Engineer: The binder covers a helical surface of the target, a lysozyme inhibitor LprI-like N-terminal domain-containing protein, where arginines lie among hydrophobic and acidic side chains.

The target is: MKGFVVTLAALACLAGPASAQPAQPAQQDPAQDVPQLRACAVAAGLGDPEKLEACERPILRSCNDDYALCYNRLFTAWDGLLNASFRELSRTGVLERRDARNLQSAQRAWIKFRDEDCDFYAGVWPGSRPPGQLAACRHRETRERAAVLTVRLEAAKKLRP

The starting minibinder, 83 residues long, is: MPTLLERILARMDAEDRAEFLAAAEENGVDPDDPLELAKLVAALYEDGLFPDSFLYRISRIADEPDATSSPEFVRRIERVLDE

Predicted structure:
């Protein structure tokens, strides 16, 4: 005759306040992502992917290791820099009207190419299309294009009197 | 909470916003109808006004052959703008 009464008032764990975890790093405000990326990327030299990846660390510390969320935030930050560089380049005053139209047309064609190419890349494997693969593809392509446009903007700034 | 129209306009500069609003008025676009707004985005994007990643994705959704005003359509558009 065996009666074990396991008195579980729940594992009401007194989760002591004694989390031994160190303080979490300060999270970057999303409003700082674009200015921080621009300053870091320009200082590091826009042609070096490894140095550009190093510029992403403040953003990565703020996204809690969720693969898709991290890549979406990186994409959004580089897209913000892309747009800022594109708009400034369009307004430098050094572009003839034809050249400004070509810049705009090229940017539209590139956006279309990126999205269709990344949709193919993310969808080519059987089964699920993990959201992280699409985000990672868009992030990589957008970082590369943002760097190209920012190089062109910095060169155009040097041509202005 | 910003409306869908306000979120779309936030992707534009002042000149493009004025052109978008003028086109919406001229064509009788209902500013509270997500499908009508998205189709206007698609039409004006093809005319070459604003090369924006999120407006491009909205234009793709609006150009789908079975696009209709539904809760799922609204969620797809809002998901684009939330990224």
């Amino acid at each position: 005759m065996k009666g074990f009464v396991v008195t579980l008032a729940a594992l009401a764990c007194l989760a002591g306040p004694a989390s031994a975890q160190p303080a979490q790093p300060a999270q970057q405000d999303p409003a700082q992502d674009v200015p921080q990326l621009r300053a870091c990327a320009v200082a590091a030299g826009l042609g070096d992917p490894e140095k550009l990846e190093a510029c992403e660390r403040p953003i990565l510390r703020s996204c809690n290791d969720d693969y898709a969320l991290c890549y979406n935030r990186l994409f959004t930050a580089w897209d913000g820099l892309l747009n800022a560089s594109f708009r400034e380049l369009s307004r430098t005053g050094v572009l003839e009207r034809r050249d400004a139209r070509n810049l705009q047309s090229a940017q539209r064609a590139w956006i279309k190419f990126r999205d269709e190419d990344c949709d193919f890349y993310a969808g080519v494997w059987p089964g699920s299309r993990p959201p992280g693969q699409l985000a990672a593809c868009r992030h990589r392509e957008t970082r590369e294009r943002a760097a190209v446009l920012t190089v062109r903007l910095e060169a155009a700034k040097k041509l202005r009197p | 909470m910003p409306t869908l129209l306000e979120r779309i306009l936030a992707r534009m500069d002042a000149e493009d916003r004025a052109e978008f609003l003028a086109a919406a008025e001229e064509n009788g676009v209902d500013p509270d109808d997500p499908l009508e707004l998205a189709k206007l985005v698609a039409a004006l994007y093809e005319d070459g006004l604003f090369p924006d990643s999120f407006l491009y994705r909205i234009s793709r959704i609006a150009d789908e052959p079975d696009a209709t005003s539904s809760p799922e359509f609204v969620r797809r558009i809002e998901r684009v703008l939330d990224e």

How do they meet?

Analyst: All structures and binding changes here are computed predictions, not observations. Binder P51, F54 and Y56 rest against target F86, F75 and I111, respectively. Binder S53 hydrogen-bonds to target D79 and R114, and binder D13 forms salt bridges with target R87 and R91.

Engineer: Rank F50->E/P51->V/R57->K against the starting design: which binds more strongly?

Analyst: The starting design, by a wide predicted margin. Its P51 sits against target F86, Q104, Q107 and R108, while its F50 grazes target Q104. The candidate has no reliable pose. Adding charge beside that packing may hurt, but the mutations cannot be separated.

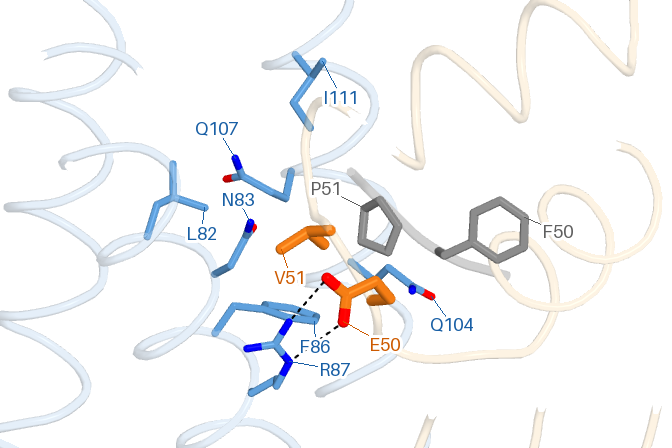
P51->V and F50->E near target F86, Q104 and Q107, with old side chains gray, new ones orange and target residues blue. These views use one predicted model apiece and draw its polar contacts as dashes; the discussion ignores those that don't recur across predictions.

Engineer: Does D16->E/E46->D/P51->M make this a better binder?

Analyst: Yes, it is predicted to, and it becomes the running best. Binder D16 has no stable contact, whereas the longer E16 forms salt bridges with target R87 and R91. Binder D46 gains a backbone hydrogen bond to target R108, and M51 keeps the packing against target F86, Q107 and R108. Glutamate's reach plausibly contributes, though the credit is shared.

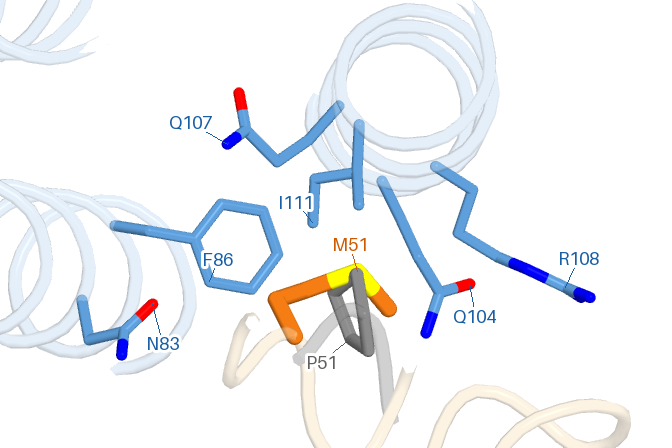
P51->M beside target F86, Q107 and R108.

Engineer: Would swapping the running best for R11->M/G48->A/R60->K improve our hit?

Analyst: No, the prediction is a large setback. Methionine drops binder R11's salt bridge to target D79, and alanine loses binder G48's backbone hydrogen bond to target Q104. Binder position 60 gives up only marginal contact. Elsewhere, new hydrogen bonds to target N83 appear, but binder D13 and E16 both let go of target R91.

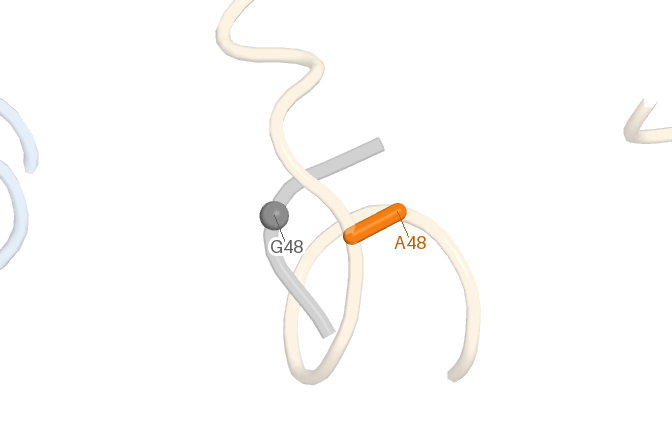
G48->A, with the old binder laid onto the new pose and no target residue near enough to draw.

Engineer: Is E15->K/D52->S/R57->M harmful or helpful to the complex?

Analyst: Very harmful, as modelled. In the running best, binder E15 pairs with target R91, D52 hydrogen-bonds to target N83, and R57 lies against target R138. The candidate cannot be placed with confidence, so repulsion between the new lysine and target R91 is only a possibility.

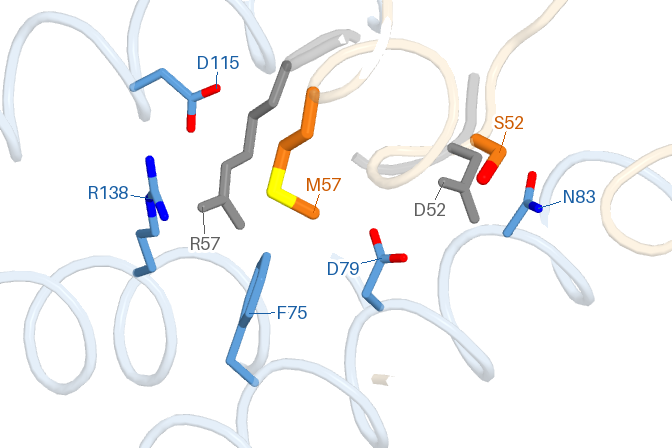
R57->M and D52->S with target D79, N83 and R138.

Engineer: Which binds more strongly, E15->D/E16->D/D46->E or the running best?

Analyst: The running best is predicted to be far stronger. Every charge is preserved, yet no dependable pose emerges. Shorter acids at binder positions 15 and 16 may struggle to reach target R87 and R91, although position 46 changes too.

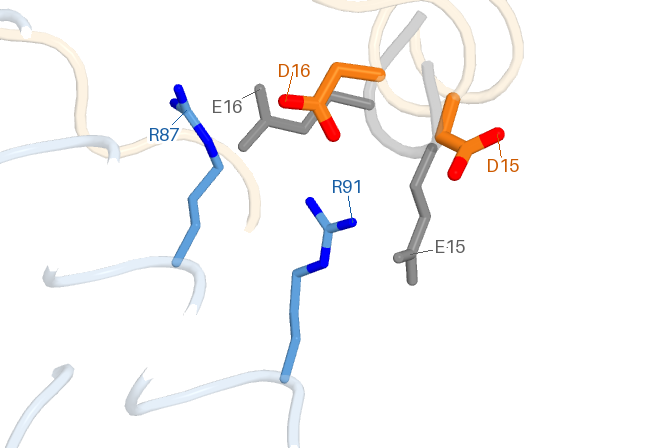
E16->D and E15->D with target R87 and R91.

Engineer: Does D46->E/G48->N/F54->S give a better binder?

Analyst: No, a much worse one in the prediction. Binder F54 normally covers target F75 and T76, and G48 makes a backbone hydrogen bond to target Q104. The new contacts are uncertain, but a small polar serine seems a poor substitute for an aromatic ring.

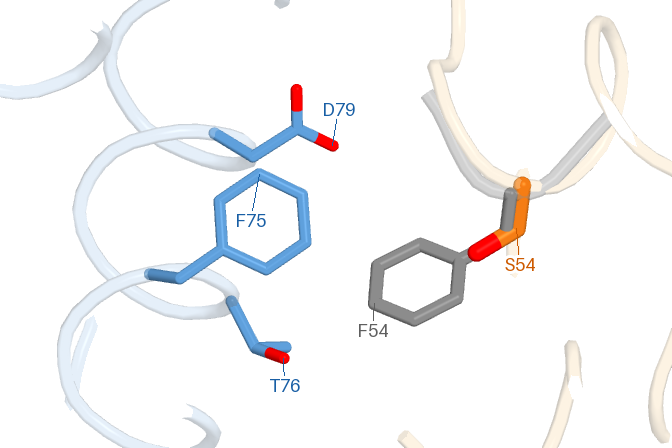
F54->S beside target F75, T76 and D79.

Engineer: Would moving to E16->D/D46->R/D52->P be an improvement?

Analyst: No, a severe computed setback. With no trustworthy pose, the reasons are inferences: aspartate shortens the reach toward target R87 and R91, arginine brings positive charge near target R108, and proline's side chain cannot hydrogen-bond to target N83.

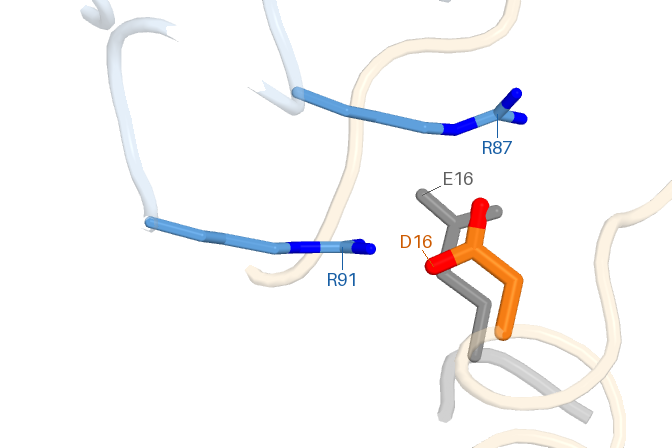
E16->D near target R87 and R91, with the candidate laid onto the earlier pose.

Engineer: Does Y56->M/R57->P/E83->K harm or help the complex?

Analyst: It is predicted to harm it greatly. The binder loses the ring that lies across target I111, K112 and D115, and proline may disrupt its fourth helix. Where this candidate would sit is unresolved.

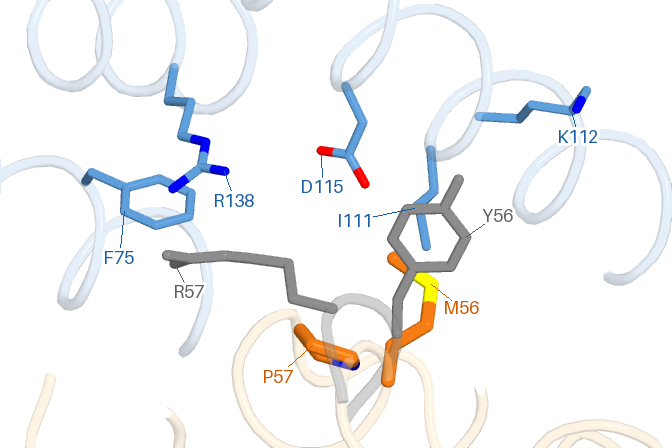
Y56->M and R57->P with target I111, K112, D115 and R138.

Engineer: How does Y56->F/R60->Q/E83->L rank against the running best?

Analyst: The running best is expected to bind more strongly. Binder F56 retains tyrosine's packing partners, and L83 settles against target T76. However, binder position 60 loses its glancing contact with target D115, E116 and D119, and binder R57 no longer packs against target R138. These changes don't clearly explain the decline.

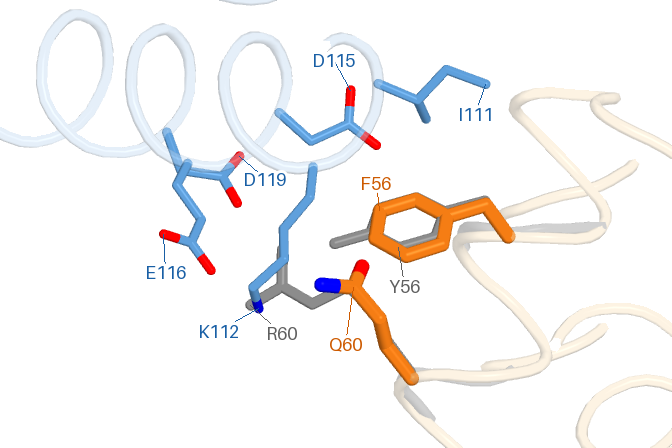
Y56->F and R60->Q with target I111, K112, D115 and D119.

Engineer: Is the binder better with E16->K/S53->T/F54->L?

Analyst: No, it is predicted to be far worse. Lysine reverses the charge facing target R87 and R91, threonine adds a branch where serine bonds to target D79 and R114, and leucine replaces the ring on target F75. Any could matter, and no credible pose distinguishes them.

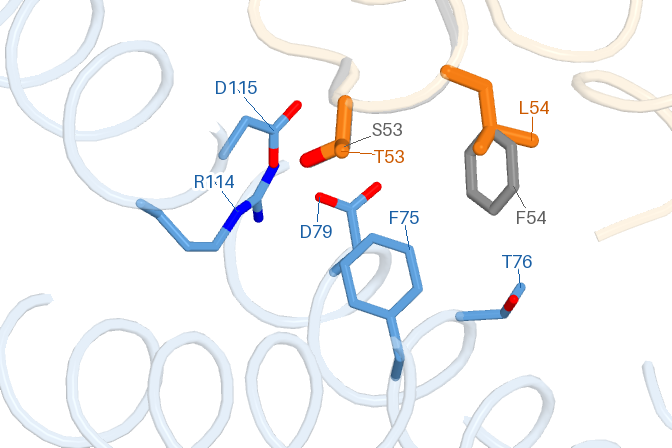
S53->T and F54->L near target F75, D79 and R114, with the candidate laid onto the earlier pose.

Engineer: Would switching to D13->S/E15->Y/D52->S improve our hit?

Analyst: No, it is a major predicted setback. Binder D13 pairs with target R87 and R91, E15 with target R91, and D52 bonds to target N83. The candidate's placement is unclear, but removing acids beside those arginines plausibly costs attraction.

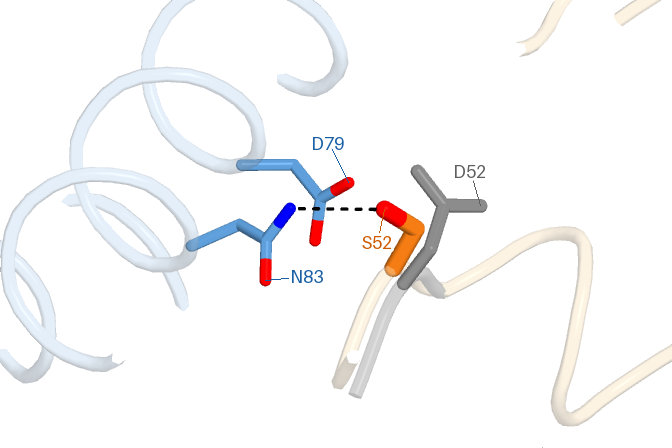
D52->S with target D79 and N83.

Engineer: Is V29->I/D52->Y/E83->D harmful or helpful?

Analyst: Very helpful in the prediction, and this becomes the running best. Binder D52 sits near the like-charged target D79. Tyrosine removes that charge, packs against target G80 and N83, and keeps a hydrogen bond to the latter. Binder D83 gains a salt bridge to target R138, while I29 makes no lasting contact. Binder E19 now pairs with target R87, as D13 releases it and binder R11 releases target D79. Tyrosine is a plausible contributor, but its effect isn't isolated.

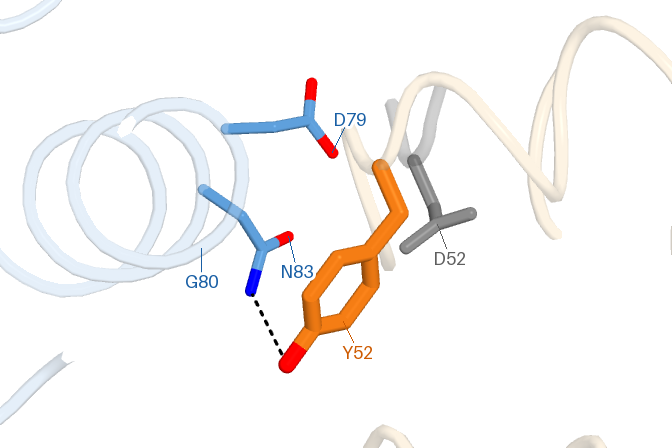
D52->Y with target D79, G80 and N83.

Engineer: Rank E19->R/F50->V/S53->I against the running best: which is stronger?

Analyst: The running best, by a large computed margin. Its E19 and F50 both engage target R87, and its S53 bonds to target D79 and R114. The candidate finds no convincing pose, perhaps because arginine reverses a matched charge and isoleucine lacks serine's hydroxyl.

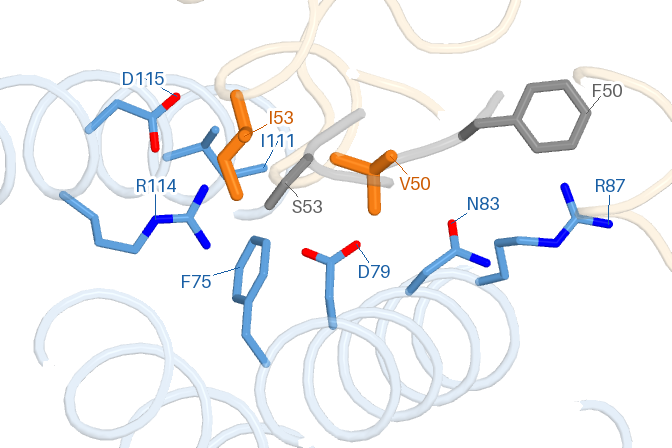
S53->I and F50->V near target D79, R87 and R114, with the candidate laid onto the earlier pose.

Engineer: Does M51->L/Y52->R/D83->E make a better binder?

Analyst: No, a far worse one, as modelled. Binder R52 gains a salt bridge to target D79 but loses the hydrogen bond to target N83. Binder L51 misses target Q104 and I111, which methionine reaches, and E83 still pairs with target R138. Binder E19 also loses target R87. A new salt bridge evidently need not outweigh losses around it.

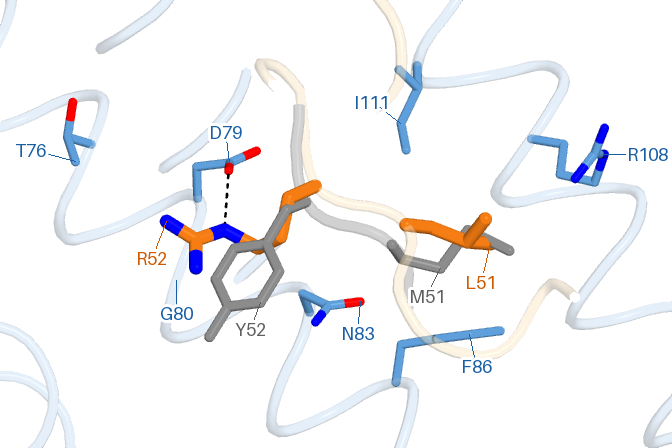
M51->L and Y52->R with target D79, N83, F86 and I111.

Engineer: Would adopting E15->K/D47->N/Y56->H improve our hit?

Analyst: No, it is a predicted setback. Binder position 15 loses its salt bridge to target R91, and position 47 its backbone hydrogen bond to target Q104. The smaller histidine ring still meets target I111 and K112, but not D115.

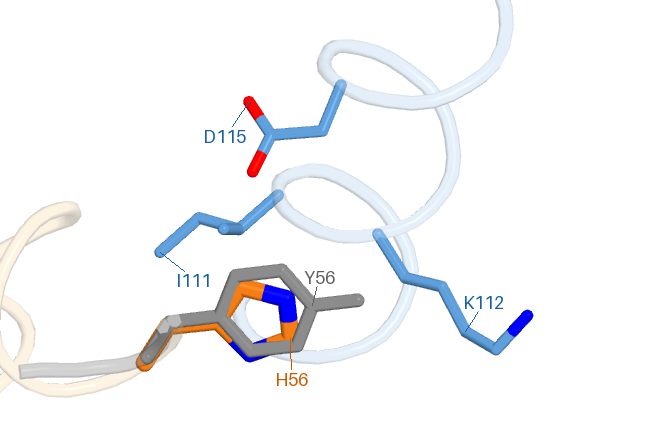
Y56->H with target I111, K112 and D115.

Engineer: Is E16->K/L49->A/S53->N harmful or helpful to the complex?

Analyst: Strongly harmful, by prediction. Binder E16 engages target N83 and R87, and L49 has a backbone hydrogen bond to that arginine. No firm pose shows what replaces these. Lysine may repel target R87, and asparagine may fit poorly where serine meets target D79 and R114.

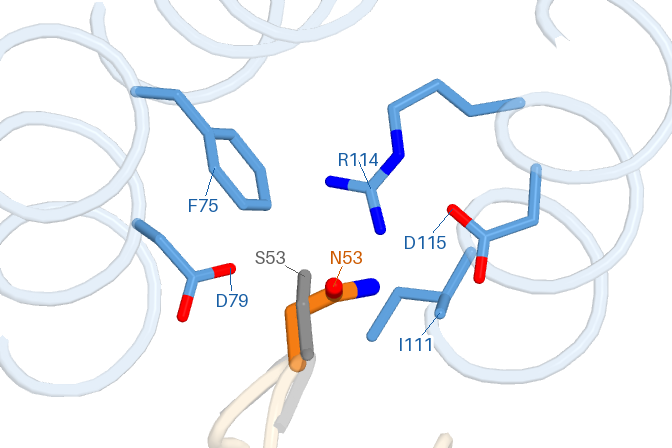
S53->N near target F75, D79 and R114, with the candidate laid onto the earlier pose.

Engineer: Which binds more strongly, E15->D/Y56->D/R57->W or the running best?

Analyst: The predictions heavily favor the running best. Its Y56 rests against target I111, K112 and D115, and its R57 pairs with that aspartate. The candidate's contacts are undetermined, but adding an acid and removing a base beside target D115 looks unfavorable.

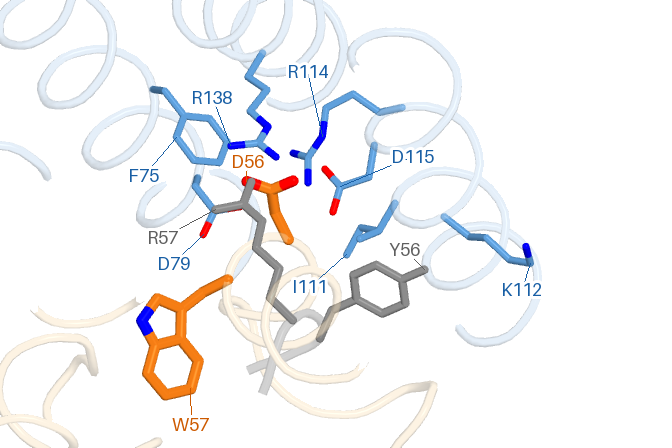
Y56->D and R57->W near target I111, K112 and D115, with the candidate laid onto the earlier pose.

Engineer: Does K39->R/L49->Q/L55->V make this a better binder?

Analyst: Yes, in the prediction, so it becomes the running best. Binder Q49 keeps the backbone hydrogen bond to target R87 and adds a hydrogen bond to target R91, which leucine's side chain cannot make. Binder positions 39 and 55 have no persistent target contact before or after, and binder Y45 leaves target I111. The amide may explain the gain, though the other mutations could act through the fold.

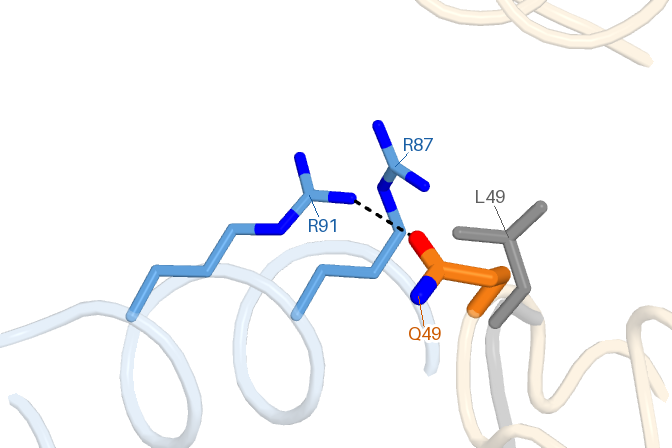
L49->Q with target R87 and R91.

Engineer: Which design is best overall?

Analyst: The one combining D16->E/E46->D/P51->M, V29->I/D52->Y/E83->D and K39->R/L49->Q/L55->V. It is predicted to bind far better than the start, with a confidently modelled interface.

Its sequence is: MPTLLERILARMDAEERAEFLAAAEENGIDPDDPLELARLVAALYDDGQFMYSFVYRISRIADEPDATSSPEFVRRIERVLDD

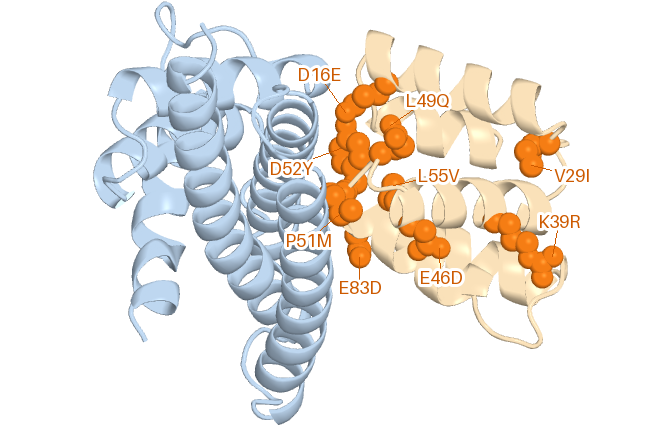
The whole final complex, with the target pale blue, the binder pale orange and side chains that differ from the start as orange spheres.

Engineer: What does this target want from a binder?

Analyst: Since the mutations come in groups, preferences at single positions are inferences. The predictions favor long acids and a polar partner facing target R87 and R91, here binder E16, E19 and Q49. Binder aspartates 46 and 83 pair with target R108 and R138, respectively.

In the middle, they favor a flexible hydrophobic binder M51 across target F86 and I111, an aromatic Y52 over target G80 and N83, and a small hydroxyl-bearing S53 at target D79 and R114. Binder Y56 supplies a ring against target I111 and K112, and R57 a positive charge for target D115.

They disfavor candidates that shorten or reverse the acids facing the target's arginines, enlarge binder G48 or S53, replace binder R57, or remove the rings at binder positions 50, 54 and 56.